# Substitutions in a minibinder against DivIVA

The target was the cell division protein DivIVA from Bacillales.

Target sequence: MSVKKWFSLEEANEMLPFVDQELKKMQGLKRNFEEKYTELRKQKNELAEKPGAEKDPFFVMEAELEFIQIEARGLIQNFQLTGVELKDIETGLVDFPALIEGQEVLLCWKQGEDRIRYYHGKDDGFAGRKPISD

Starting binder sequence: MSLKRRQQAAKEKAASIVKKLVAAIKAGDKDEAYNEMDELLAHFKSATKGAPIEFREELKDVVFNTLRENGETNPSVFLYVEFFQ

Predicted complex (target, then binder):
Amino acid sequence: MSVKKWFSLEEANEMLPFVDQELKKMQGLKRNFEEKYTELRKQKNELAEKPGAEKDPFFVMEAELEFIQIEARGLIQNFQLTGVELKDIETGLVDFPALIEGQEVLLCWKQGEDRIRYYHGKDDGFAGRKPISD
Amino acid sequence: MSLKRRQQAAKEKAASIVKKLVAAIKAGDKDEAYNEMDELLAHFKSATKGAPIEFREELKDVVFNTLRENGETNPSVFLYVEFFQ
């Protein structure tokens, strides 16, 4: 469930430390998931080369992956309740719904930018972002 | 081959891998599903390395739309795929 909110530029910029912190948590879970998945795949391949191996010795590792997914889903859902739109976890891309001169736009921030300087229309995406006028 | 043709070919390959992934899941072929997941990860990393962020967005859309169009509804599958992009 998402909550529709219109952010002012000032409000969105004030949220960036929180957004950055939440993105880092999601990125950490993503990295942990990738590491455990890689280990599971490596062990499955090594074990498949041995006759008589246990048919499902990986239940614990698969459960660990499932728990990471549950935690990540909760983080993402709570993030979405703020009204901020999460676009890409890996690159740290988020959009803030806003109104500029009565038009619905998305204030666009990519992790690493010191503040929000760009916006785009709903269908324009990152490539179509324009500088916000002074 | 032009950049746009390379990008379109990458999108078509991603869709093909996802269709095989969904088919493996439906067949209960866990080993094949993992193999297709591995191939998707490798393809996504290769195709998006050095690419503009908007192409990354487009490729993600292809992957998720293909999952949905082929009847995948399991949230864990979608999150697996999200974490490999």

All structures and outcomes described here were predicted by computation, not measured in experiments.

## 1. N35Q

N35Q seemed to leave predicted affinity far lower than that of the starting design. N35, in binder helix 2, had hydrogen-bonded to target R41, whereas the mutant could not be placed reliably. Glutamine's extra methylene may have carried the amide out of position.

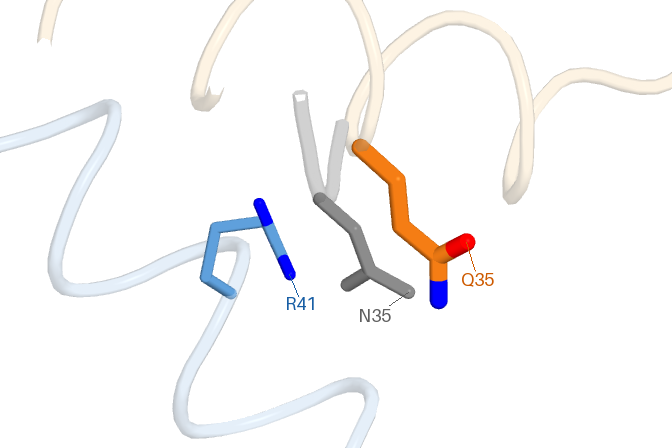
N35Q beside target R41, with the old side chain gray, the new one orange and the target blue. In every panel, a dashed line is a polar contact in that particular model; some don't hold up in repeat predictions, and the text doesn't count them.

## 2. Y80A/F83L

In a word, the prediction for Y80A/F83L was better, and both substitutions were carried forward. In binder helix 4, Y80 had touched target F33, Y37 and Q69, while A80 reached only F33. L83 kept F83's contacts with target K30, F33 and A72 but lost L29. Elsewhere, binder E57 gained a hydrogen bond to the target F126 backbone, and binder R56 stopped packing against target D88. Smaller side chains may have seated the helix better, though neither substitution was tested alone.

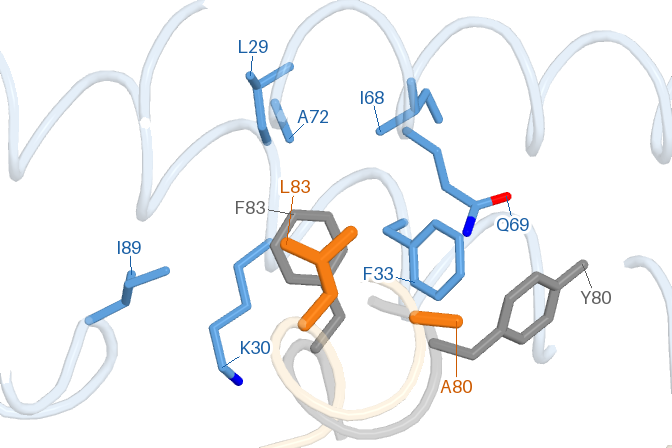
Y80A/F83L with target L29, K30, F33, Q69 and A72.

## 3. L83M/F84A

Once L83M/F84A was introduced, predicted binding became far weaker than for the best design so far. Binder L83 and F84 had both rested against target F33, with F84 also meeting target Y37. No dependable complex emerged. Losing the aromatic ring was a plausible cause, but methionine could also have contributed.

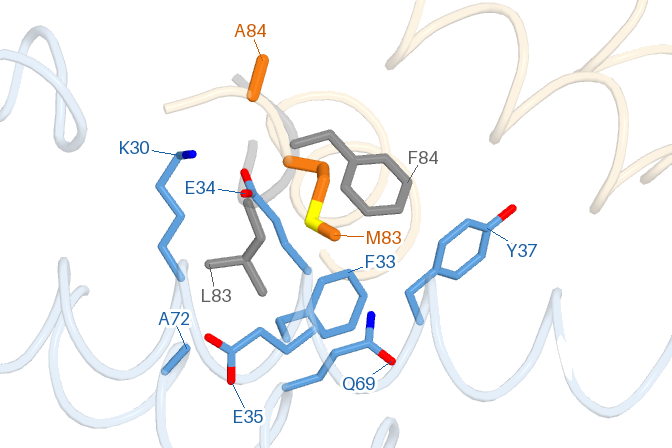
L83M/F84A laid onto the earlier design's pose, near target K30, F33, Y37 and A72.

## 4. L83D

L83D registered as a large predicted regression from the best design so far. Leucine had lain against target K30, F33 and A72, and the mutant's placement was uncertain. Burying a carboxylate against this largely nonpolar surface was probably costly.

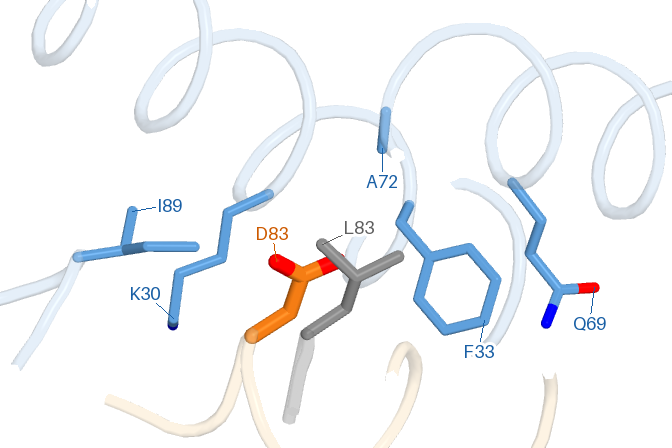
L83D laid onto the earlier design's pose, near target K30, F33 and A72.

## 5. F84E

After F84E, the binder was predicted to hold the target far more loosely than the best design so far. Phenylalanine had packed against target F33 and Y37, while glutamate gave no credible bound arrangement. Together with L83M/F84A, this suggested that these rings needed a large hydrophobic partner.

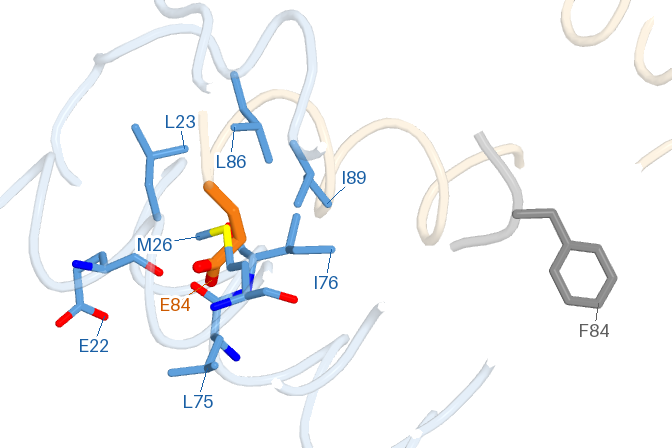
F84E laid onto the earlier design's pose, with target residues including M26, L75, I76 and I89.

## 6. L79A

L79A appeared to lower predicted affinity relative to the best design so far. In helix 4, leucine had spanned target Q69 and R73, but alanine reached only Q69. Binder P75 picked up target R73, and binder L83 gained a backbone hydrogen bond with target K30. These apparently did not offset the truncation and the loss of contacts from binder R56 to target E90 and binder E57 to target F126.

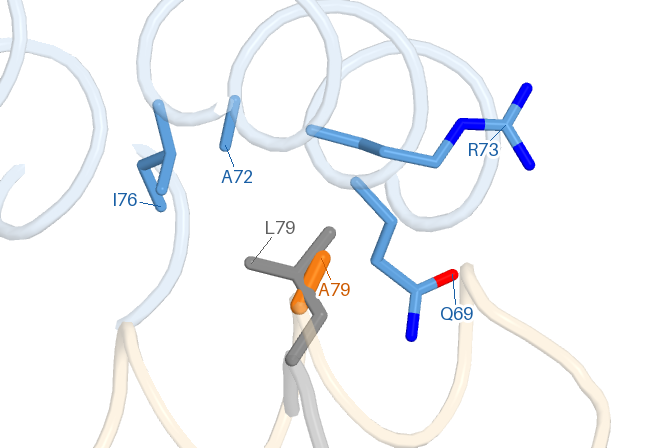
L79A with target Q69, A72, R73 and I76.

## 7. E57D

Put briefly, E57D was predicted to be far worse than the best design so far. E57, in binder helix 3, had hydrogen-bonded to the target F126 backbone. Aspartate may have been too short to do so while still carrying the charge, though no reliable structure was available to check.

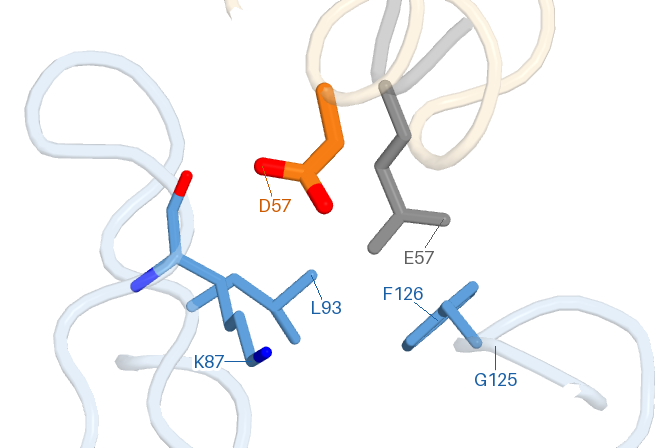
E57D with target K87, L93, G125 and F126.

## 8. D38E

With D38E in place, modelled binding became far weaker than for the best design so far. In helix 2, aspartate had packed against target Y37 and R41, hydrogen-bonding to the former and forming a salt bridge with the latter. The mutant found no convincing binding mode despite its unchanged charge, suggesting that length mattered.

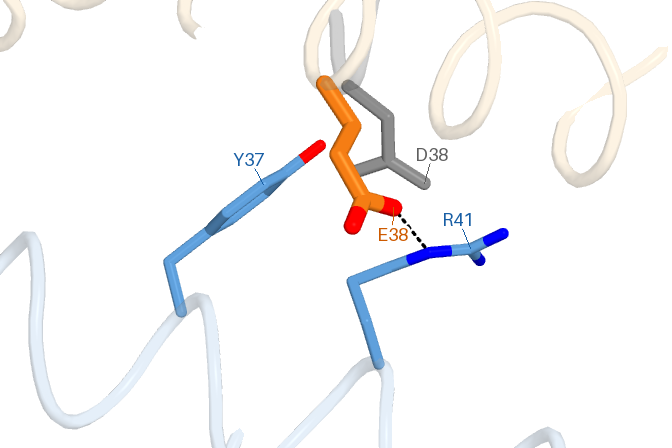
D38E with target Y37 and R41.

## 9. K45I

K45I marked a large predicted step back from the best design so far. K45, in binder helix 2, had only grazed target E34, yet the mutant could not be positioned with confidence. Lost charge attraction may have contributed, but so light a contact hardly explained the drop.

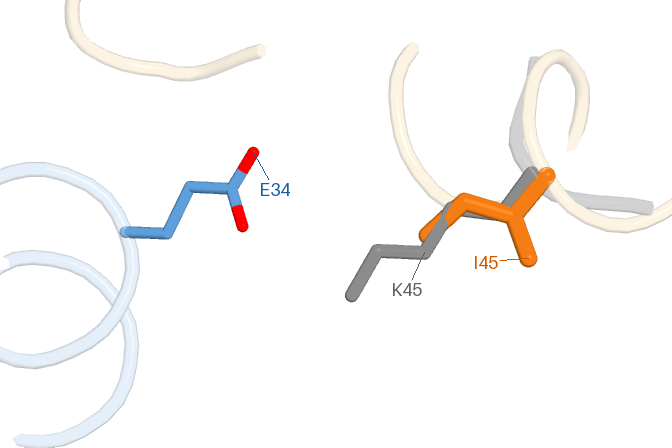
K45I laid onto the earlier design's pose, near target E34.

## 10. E82V

After E82V, the binder's predicted grip was far looser than that of the best design so far. E82, in binder helix 4, had merely brushed target I89, and the mutant complex was unresolved. The contacts did not explain this result.

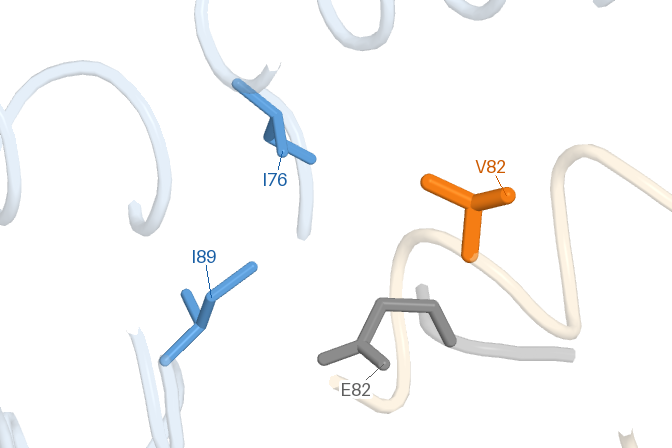
E82V with target I76 and I89.

## 11. L79I

L79I seemed to raise predicted affinity, and it joined Y80A/F83L in the best design so far. Isoleucine kept leucine's contacts with target Q69 and R73. Binder P75 and E82 gained packing against target R73 and I89, respectively, while binder D31 lost a salt bridge to target K44. Branching nearer the backbone may have improved the fit of helix 4.

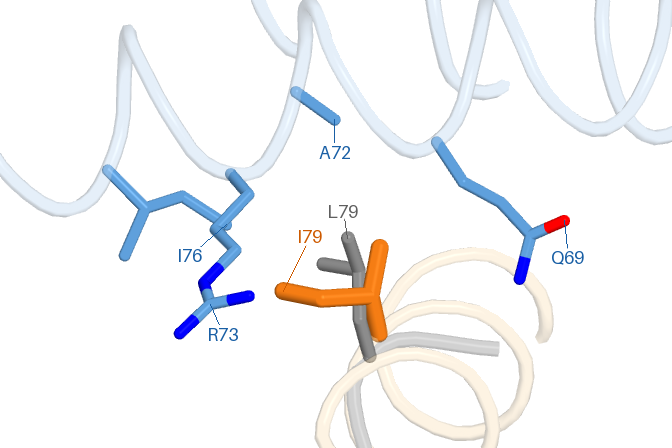
L79I with target Q69, A72, R73 and I76.

## 12. E54D

The computed verdict on E54D was, in a word, better, so it was kept too. In helix 3, glutamate had rested against target A127. Aspartate instead packed against target G125 and F126 and hydrogen-bonded to the backbone of F126 and A127. The shorter acid apparently suited this loop enough to outweigh a lost salt bridge between binder K45 and target E34.

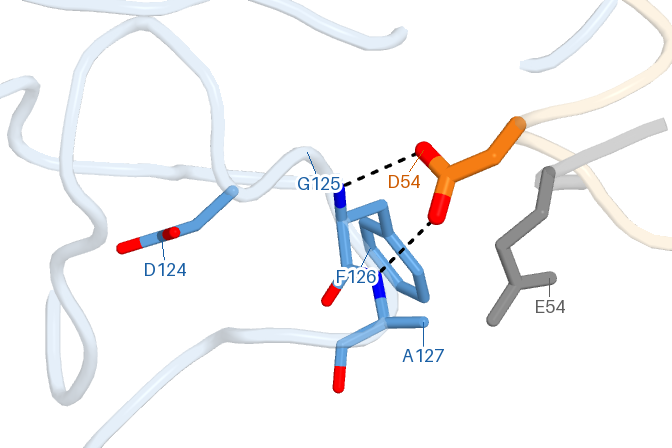
E54D with target G125, F126 and A127.

## 13. D54N

Once D54N was made, predicted binding became weaker than for the best design so far. Asparagine kept the hydrogen bonds to the target backbone, but its packing moved from target G125 and F126 to A127. A neutral amide may have accepted those bonds less strongly than a carboxylate.

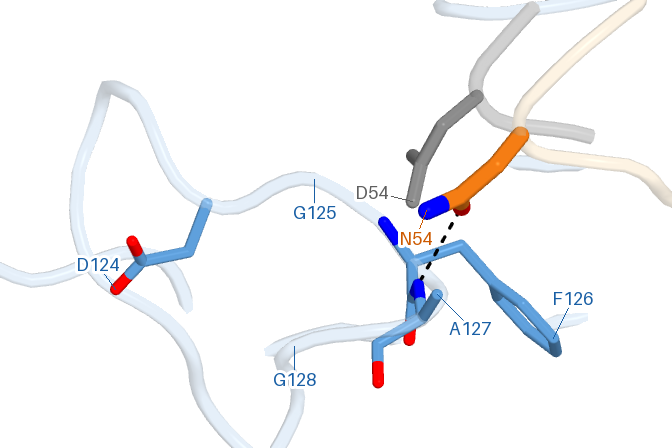
D54N with target G125, F126, A127 and G128.

## 14. E57L

E57L came in as a predicted improvement on the best design so far and was carried forward. By this stage, binder E57 lay against target K87, with its negative charge close to that of target D88. Leucine packed against D88 instead, probably relieving a repulsion that the earlier E57D would have retained.

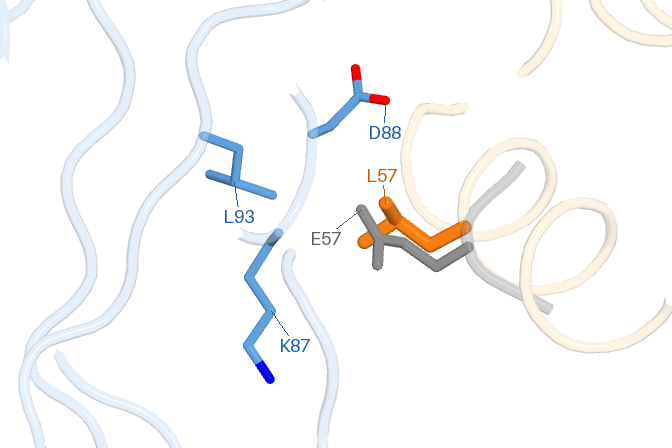
E57L with target K87, D88 and L93.

## 15. D38E

After D38E, now combined with L79I/E54D/E57L, the binder was expected to hold on more loosely than the best design so far. Glutamate kept the salt bridge to target R41 but exchanged the hydrogen bond to target Y37 for packing. Binder Y34 lost contact with target K44, while binder K45 paired with target E34 and binder L83 reached target Q69. Aspartate again seemed the better length.

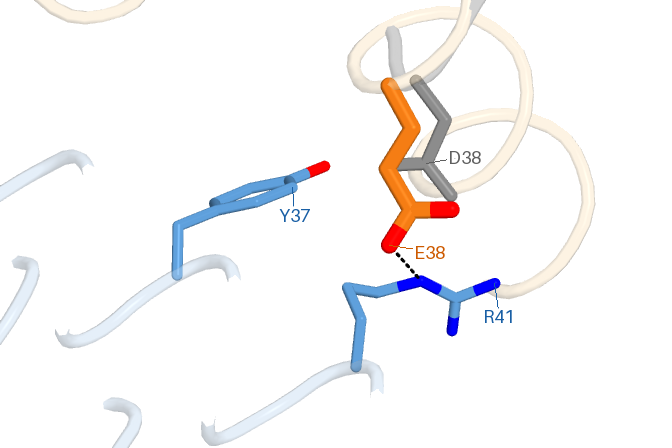
D38E with target Y37 and R41.

## 16. R56L

R56L appeared to leave predicted affinity below that of the best design so far. In helix 3, arginine had packed against target D88 and E90 and formed a salt bridge with D88. Leucine kept only the D88 packing, and binder L57 shifted from target D88 to K87. This acidic patch probably favored a positive partner at binder position 56.

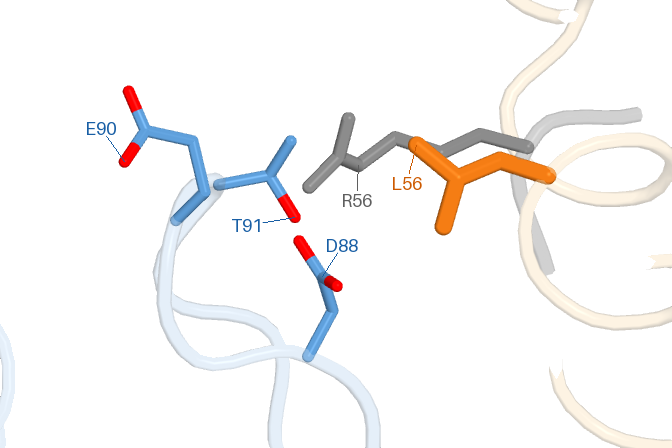
R56L with target D88, E90 and T91.

## The best design overall

The top-ranked design carried E54D/E57L/L79I/Y80A/F83L and was predicted to bind far better than the starting design, with a confidently modelled interface.

Final binder sequence: MSLKRRQQAAKEKAASIVKKLVAAIKAGDKDEAYNEMDELLAHFKSATKGAPIDFRLELKDVVFNTLRENGETNPSVFIAVELFQ

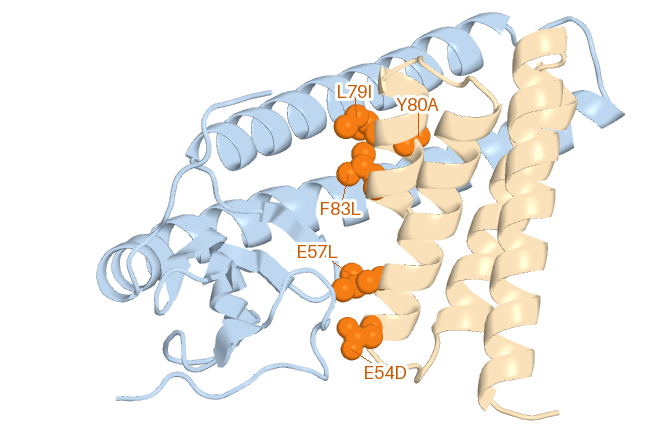
The whole final complex, with the target pale blue, the binder pale orange and side chains differing from the start as orange spheres.

## What the predictions favored

In binder helix 4, the predictions favored hydrophobic side chains of well-matched size: I79 against target Q69 and R73, the A80/L83 pair around target F33, and aromatic F84 against target F33 and Y37. Acids at binder positions 83 and 84 were strongly disfavored, and alanine at 79 seemed too small.

In helix 2, they favored short polar side chains, with binder N35 and D38 engaging target R41 and D38 also bonding to target Y37. Lengthening either was unfavorable. Binder Y34 lay across target Y37, L40, R41 and K44 but was never varied.

In helix 3, they favored a short acid at 54 for the backbone of target F126 and A127, and arginine at 56 with nonpolar leucine at 57 beside target D88. Finally, they argued against treating lightly engaged charges as expendable, since hydrophobic replacements for binder K45 and E82 each sharply reduced predicted binding.